# A nanobody against the GTE2 NET domain

The NET domain of the Arabidopsis thaliana transcription factor GTE2 poses a mixed chemical problem. Its helices present nonpolar side chains beside an exposed strand edge, and acidic residues surround both. A binder has to cover the nonpolar surface and satisfy the strand's backbone without burying charges that have no partner.

All structures here are computed, and every effect on binding is a judgment drawn from a model's scoring of the interface, with nothing measured.

Target sequence: PKAKDPNKREMTMDEKGKLGVNLQELPPEKLGQLIQILRKRTRDLPQDGDEIELDIEALDNETLWELDRFVTNYRKMASKIK

Starting nanobody: QWQLVESGGGLVQAGGSLRLSCTASGFTSSIYFIGWYRQTAGNEREWVAAIYSSGTTEYADSVKGRFTISRDNAKNTVYLQMNSLKPEDTAVYYCAANVLGSSPSKIRLLYWGQGTPVTVSS

Here is the predicted structure of the unmutated complex.
């Protein structure tokens, strides 16, 4: 099933590592958009608790690629504003 | 247990000032940024300002020149000085911290406080 769509190939461990670093460096203004993606993709996200913890290894492939597109987009915009 | 506590909210006339405080307890040295957010009824939380561990600050366009974020490391407290307040600044204000995760695969993104309400009357 993961080979049915070129955009749904399995993310490699190297790609997951880079994604994790980029998500840790999330710009403050993008928090709402990140929460929106996570709530859409997982029902177990803490609602208004003291802490949100994201386990990259536990995310499904579709969520990983959506996060990758999200990160790519805001990093492209940030590089233009430097 | 990790906690963020906001304080300093209240009722103020337009043109007035308030200083909000965000005190962190239980945190270690792994904070990337601390930020202020605000929320009005029926809307998503809006980012207002942030201060990074480096001391760099950033502001939303709607508050630039009116709000100043600062940090007192000795008290583990971040302040938001809000000047020239407008009725549209009325909201519940939250502070939040983005902290580094415990491992590369586990990212701890944010801790939310309880919120402190601010009302700006005309």
């Amino acid at each position: 099933p993961k080979a049915k769509d070129p955009n749904k190939r399995e993310m490699t461990m190297d790609e997951k590592g880079k994604l994790g670093v980029n998500l840790q460096e999330l710009p403050p203004e993008k928090l709402g958009q990140l929460i929106q993606i996570l709530r859409k993709r997982t029902r177990d996200l803490p609602q208004d608790g003291d802490e949100i913890e994201l386990d990259i290894e536990a995310l499904d492939n579709e969520t990983l690629w959506e996060l990758d597109r999200f990160v790519t987009n805001y990093r492209k915009m940030a590089s233009k504003i430097k | 247990q990790w906690q963020l506590v906001e304080s300093g909210g209240g009722l103020v006339q337009a043109g007035g000032s308030l200083r909000l405080s965000c005190t962190a307890s239980g945190f270690t040295s792994s904070i990337y940024f601390i930020g202020w957010y605000r929320q009005t009824a029926g809307n998503e939380r809006e980012w207002v300002a942030a201060i990074y561990s480096s001391g760099t600050t950033e502001y939303a366009d709607s508050v630039k020149g009116r709000f100043t974020i600062s940090r007192d490391n000795a008290k583990n407290t971040v302040y938001l000085q809000m000047n020239s307040l407008k009725p549209e600044d009325t909201a519940v204000y939250y502070c939040a911290a983005n902290v580094l995760g415990s491992s590369p695969s586990k990212i701890r993104l944010l801790y939310w406080g309880q919120g402190t309400p601010v009302t700006v009357s005309s």

Residues are numbered sequentially along each chain, without an antibody numbering scheme. At the start, the binder's CDR3 loop pairs with the backbone of target Ile52, Leu54 and Ile56, while aromatic binder residues gather around target Pro28. Every substitution is in the binder, and each mutant is compared with the parent sequence, the best design up to that point.

## The CDR3 strand and the aromatic face

The first mutant changes Tyr32 to Ser, Ile107 to Met and Leu109 to Phe, and it is probably inferior by the score. In the parent sequence, Tyr32 rests against target Glu25, Ile107 sits among target Gly20, Leu23, Gln24 and Ile56, and Leu109 meets target Leu34 and Leu54. The new CDR3 side chains may fit these recesses poorly, but the mutant cannot be placed reliably enough to tell. The starting design stays.

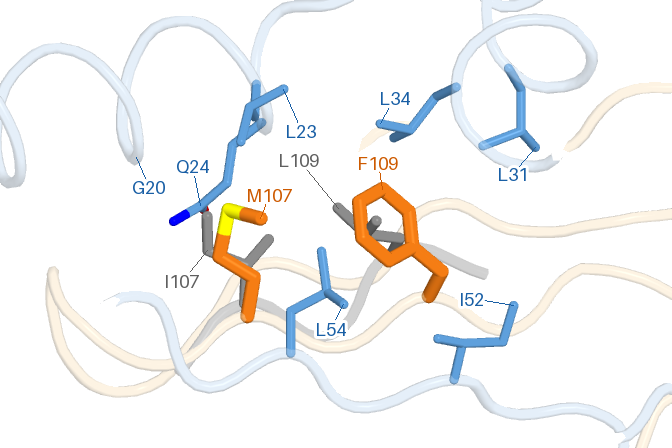
Ile107 to Met and Leu109 to Phe near target Leu23, Gln24, Leu34 and Leu54, with old side chains gray, new ones orange and target residues blue. The close-ups each come from a single predicted structure, whose polar contacts are dashed; some don't hold up in repeat predictions, and the text doesn't count them.

Changing Phe33 to Tyr, Leu100 to Tyr and Ser105 to Val gives a mutant that comes out behind in the prediction and is dropped. Beforehand, binder Phe33 lies against target Pro28, binder Leu100 grazes target Gln24, and binder Ser105 pairs with the backbone of target Ile56 beside Glu57. The mutant's modelled position is too uncertain for contacts to explain the loss.

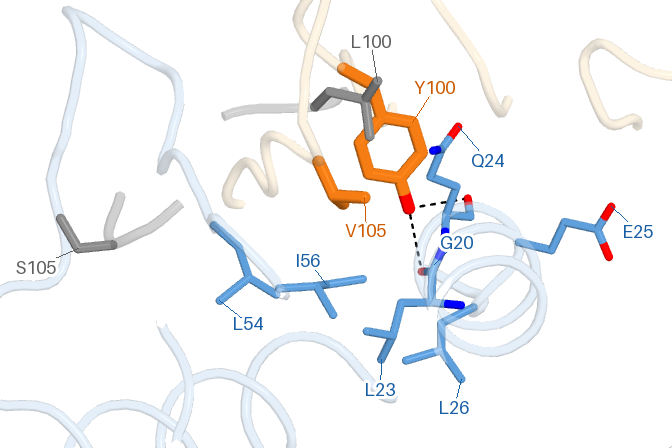
Ser105 to Val and Leu100 to Tyr, with the old binder overlaid on the new pose, near target Gln24, Glu25 and Ile56.

With Phe33 to Trp, Leu100 to Arg and Ser105 to Thr, the design comes out ahead in the prediction. The larger ring of Trp33 keeps target Pro28 and also reaches Leu31. Binder Thr105 retains the backbone pairing and adds a hydrogen bond to target Glu57, while binder Arg100 remains peripheral. Either added contact could contribute, and all three substitutions enter the parent sequence.

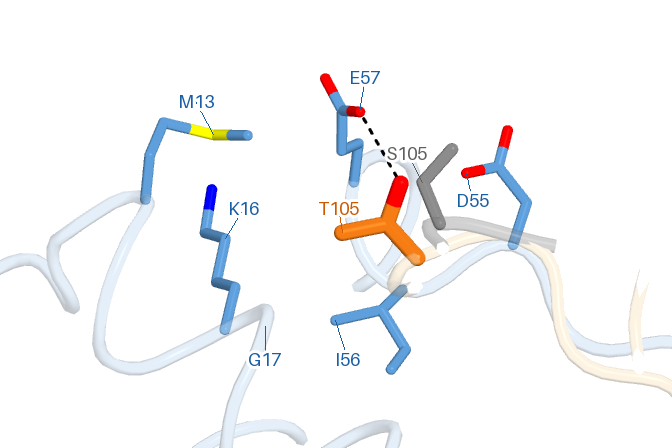
Ser105 to Thr beside target Met13, Lys16, Ile56 and Glu57.

Lys106 to Arg together with Ile107 to Pro is superior by the score, and both are carried forward. Where lysine simply contacts target Asp55, Arg106 forms a salt bridge with it and also meets target Glu53. Pro107 gives up target Gly20 and Leu23 but lies against Gln24, Leu54 and Ile56, keeping the backbone bond to Leu54. Proline can still accept a hydrogen bond through its carbonyl, and its ring may steady the loop, though its effect cannot be separated from the arginine's. Binder Thr105 loses its contacts with target Glu57.

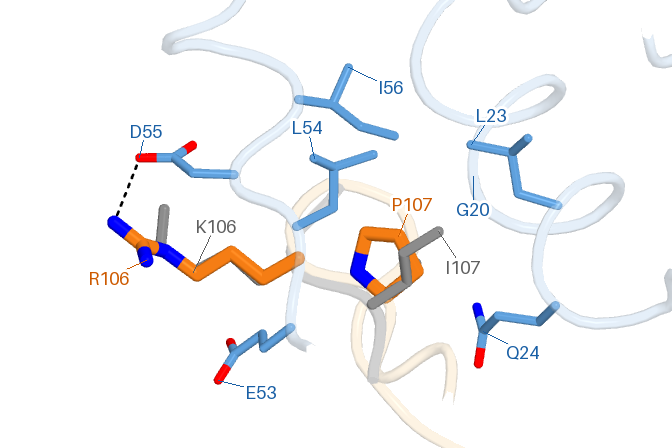
Ile107 to Pro and Lys106 to Arg with target Gln24, Glu53, Leu54, Asp55 and Ile56.

## The Met13 patch and the ends of the paired strand

A mutant carrying Tyr32 to Lys, Val99 to Leu and Thr105 to Leu scores about level with the parent sequence, which is retained. Neither Tyr32 nor Val99 has a stable contact beforehand, whereas both replacements hydrogen-bond to target Gln24. Binder Leu105 spreads across target Met13, Lys16, Ile56 and Glu57. Possibly offsetting these gains, binder Ser102 loses its bond to target Gln24, and binder Arg45 approaches the like charge of target Arg39.

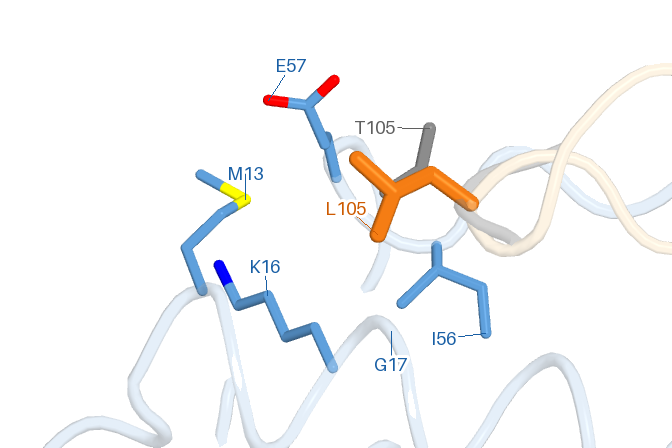
Thr105 to Leu among target Met13, Lys16, Gly17, Ile56 and Glu57.

Combining Tyr32 to Lys, Thr105 to Leu and Leu110 to Ile leaves the prediction essentially unchanged, so none is adopted. Leu105 covers the same patch, Ile110 adds side-chain contact with target Ile52, and Lys32 only brushes target Glu25. The salt bridge from binder Arg45 to target Asp48 disappears, as does the bond from binder Ser102 to target Gln24. Extra nonpolar contact need not improve the interface as a whole.

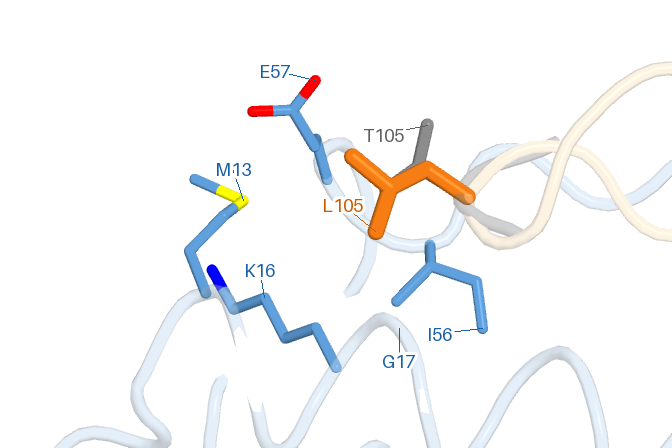
Thr105 to Leu facing target Met13, Lys16, Ile56 and Glu57.

Arg100 to Gly, Ser102 to Gly and Thr105 to Ser put the design behind in the prediction, and the parent sequence stands. Gly102 loses the serine's hydrogen bond to target Gln24, while position 100 stays marginal and Ser105 keeps the backbone pairing with target Ile56. The substitutions also create three consecutive glycines, which plausibly make the loop more costly to order against the target.

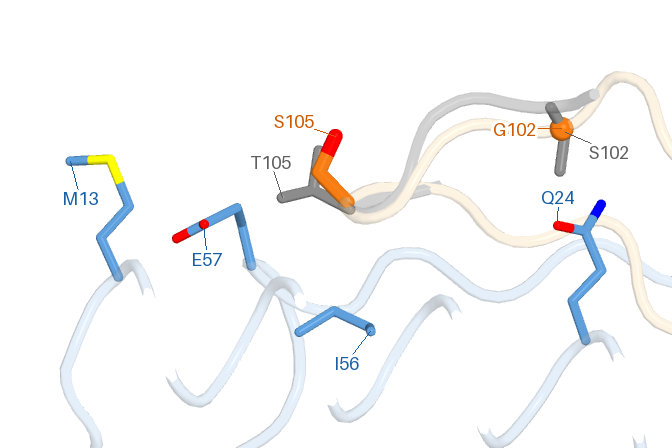
Thr105 to Ser and Ser102 to Gly with target Met13, Gln24, Ile56 and Glu57.

The mutant with Val99 to Leu, Thr105 to Leu and Leu110 to Pro is slightly superior by the score and becomes the parent sequence. Leu99 gains a backbone hydrogen bond to target Gln24, and Leu105 again covers the target's Met13 patch. Pro110, which has no amide hydrogen, loses the backbone bond to target Ile52; it also leaves target Ile35 but stays on Leu31. Elsewhere, binder Trp33 gains a bond to the backbone of target Leu26 and contact with Pro27. Both leucines have already appeared together without a net gain, so the small advantage seems to depend on the combination.

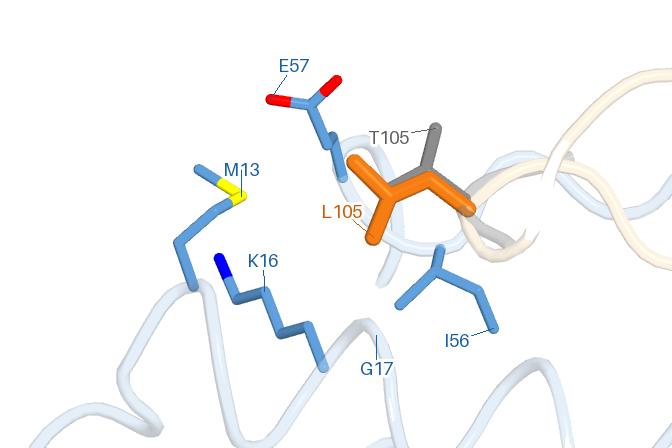
Thr105 to Leu shown with target Met13, Lys16, Gly17, Ile56 and Glu57.

## The groove between Gln24 and the acidic strand

Changing Arg100 to Gln, Leu105 to Ala and Arg106 to Lys is inferior by the score, and the mutant is set aside. Ala105 keeps its backbone bond but is too short to cover the target's Met13 patch. Lys106 touches target Glu53 and Asp55 without the arginine's salt bridge. Position 100 has little contact either way, so the losses at 105 and 106 are the likelier causes.

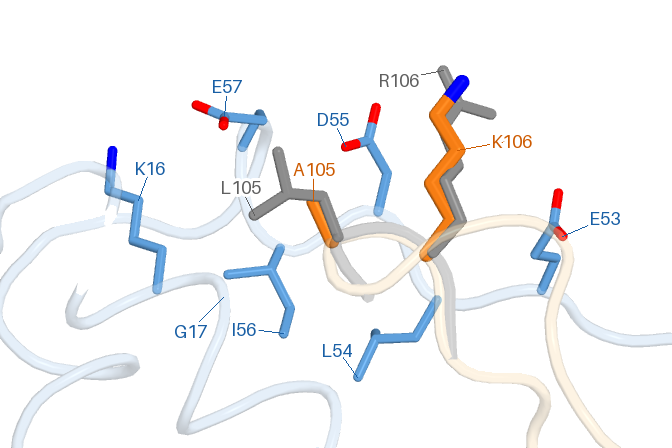
Leu105 to Ala and Arg106 to Lys near target Lys16, Glu53, Asp55 and Ile56.

Asn98 to Arg, Pro107 to Leu and Pro110 to Ile together come out behind in the prediction and are not kept. The local contacts do not explain this: Arg98 bonds to the backbone of target Leu23 and Gln24, Leu107 adds target Leu23, and Ile110 restores the backbone bond to target Ile52. Removing both prolines may loosen the loop. Farther away, binder Trp33 trades target Leu26 and Pro27 for Leu31, which binder Tyr37 loses.

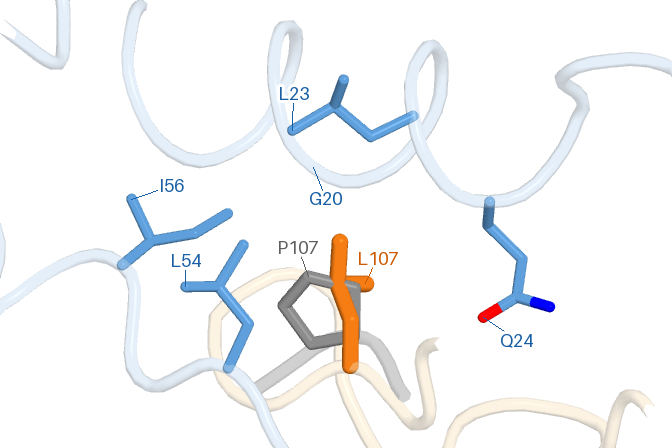
Pro107 to Leu among target Gly20, Leu23, Gln24, Leu54 and Ile56.

With Ser102 to His and Pro107 to Ser, the mutant is inferior by the score, leaving the parent sequence in place. There, Ser102 hydrogen-bonds to target Glu53, whereas His102 finds no lasting partner. Ser107 keeps the backbone pairing and bonds to target Gln24, but gives up the proline's contact with target Gly20, Leu54 and Ile56. A small polar group may be a poor exchange in this largely nonpolar recess, although either substitution could be responsible.

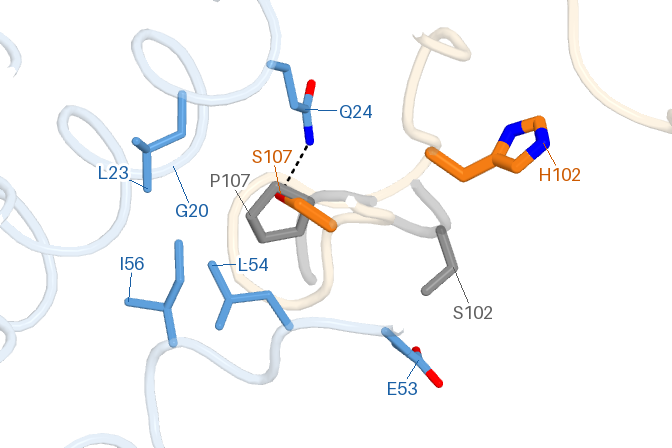
Pro107 to Ser and Ser102 to His with target Gly20, Gln24, Glu53, Leu54 and Ile56.

The prediction is about even for Gly101 to Ser plus Leu105 to Thr, and the parent sequence is unchanged. Ser101 loses the glycine's backbone bond to target Gln24. Thr105 no longer reaches target Met13, but still meets Lys16, Ile56 and Glu57 and hydrogen-bonds to the last of these. That polar contact may compensate for the smaller nonpolar surface.

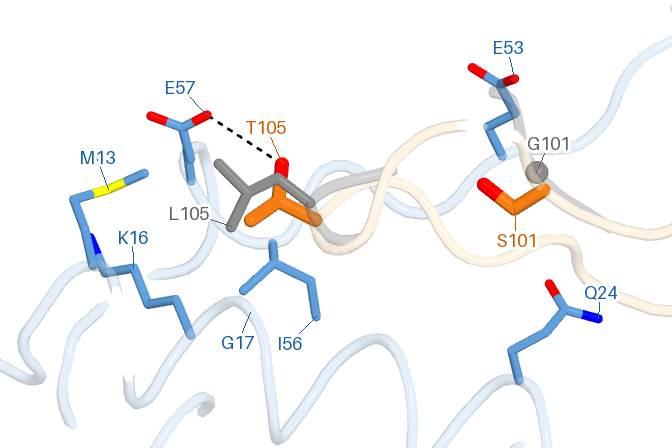
Leu105 to Thr and Gly101 to Ser near target Met13, Lys16, Gln24, Ile56 and Glu57.

Ala96 to Trp, Ser102 to Arg and Arg108 to Leu leave the design far behind in the prediction, and all are discarded. In the parent sequence, Arg108 forms salt bridges with target Glu51 and Glu53, Ser102 also bonds to that Glu53, and Ala96 lies just within reach of target Leu31. Leucine cannot pair with these acids, and tryptophan may crowd the space around position 96. Both explanations are inferences, since the mutant yields no dependable arrangement on the target.

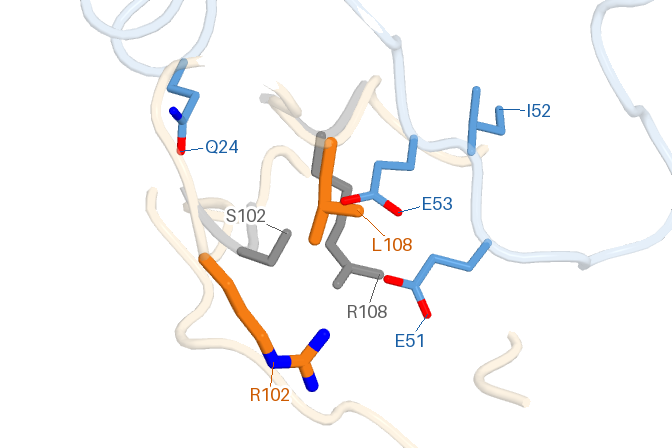
Arg108 to Leu and Ser102 to Arg beside target Gln24, Glu51, Ile52 and Glu53.

## The turn from Glu25 to Pro28

A mutant with Trp33 to Phe, Tyr52 to Asn and Arg100 to His is far inferior by the score and is not carried forward. Binder Trp33 and Tyr52 both lie against target Pro28 beforehand, and the tryptophan also bonds to the backbone of target Leu26. Phenylalanine lacks the indole's hydrogen-bond donor, and asparagine removes a ring. Reduced aromatic cover is a plausible cause, but the mutant's placement is unreliable, and the starting design does form an interface with Phe33.

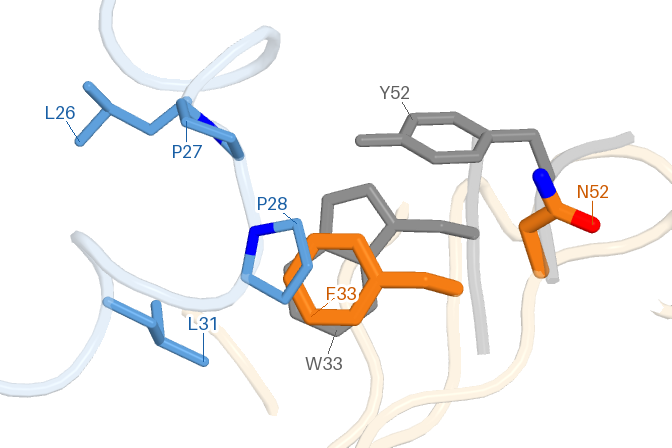
Trp33 to Phe and Tyr52 to Asn around target Leu26, Pro27, Pro28 and Leu31.

Ser30 to Arg, Tyr32 to Lys and Ser103 to Asp come out ahead in the prediction and join the parent sequence. Where tyrosine only skims target Gln24 and Glu25, Lys32 bonds to the backbone of the first and forms a salt bridge with the second. Binder Arg30 has no persistent contact, and binder Asp103 hardly reaches target Gln24. The salt bridge, absent from the earlier Lys32 mutants that score level, is an attractive explanation, but no mutant isolates it.

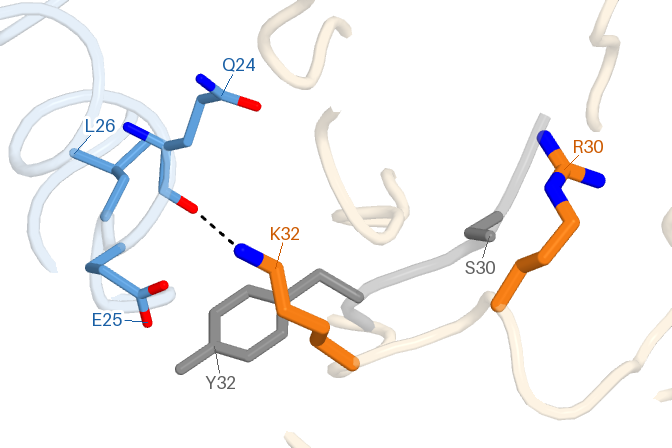
Tyr32 to Lys and Ser30 to Arg near target Gln24, Glu25 and Leu26.

## The whole interface

The resulting design is the best overall. It is far superior to the start by the score, and its interface is predicted with moderate confidence.

Final nanobody: QWQLVESGGGLVQAGGSLRLSCTASGFTSRIKWIGWYRQTAGNEREWVAAIYSSGTTEYADSVKGRFTISRDNAKNTVYLQMNSLKPEDTAVYYCAANLRGSDPLRPRLPYWGQGTPVTVSS

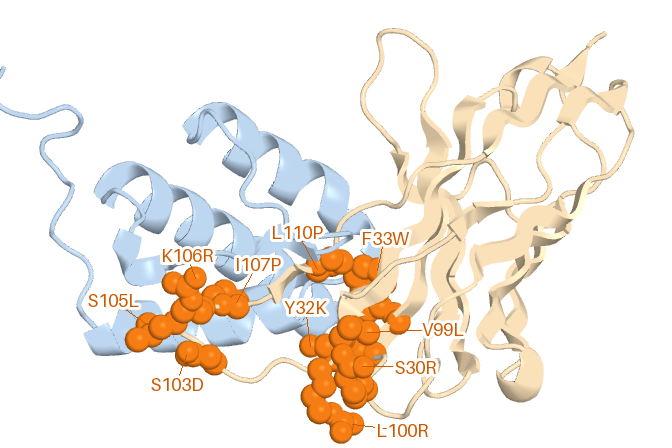
The final complex, with the target pale blue, the binder pale orange and side chains that differ from the start as orange spheres.

The predictions favor a CDR3 that pairs with the target's strand edge, here through the backbones of binder positions 105, 107, 109 and 111. Its side chains alternate in character. Leu105, Pro107, Leu109 and Tyr111 cover largely nonpolar surface, while Arg106 pairs with target Asp55 and Arg108 with target Asp48, Glu51 and Glu53. Threonine appears a workable alternative at binder position 105, and proline is accommodated at 110 despite costing a backbone bond.

Around target Pro28, the predictions favor an aromatic enclosure of binder Trp33, Tyr37, Trp47 and Tyr52, with a positive side chain at position 32 placed to reach target Glu25. They disfavor combinations that thin this enclosure, remove the strand's arginines, shrink position 105 to alanine or serine, replace Pro107 with leucine or serine, or add glycines to CDR3. Because every mutant changes more than one residue, these preferences are best supported as combinations.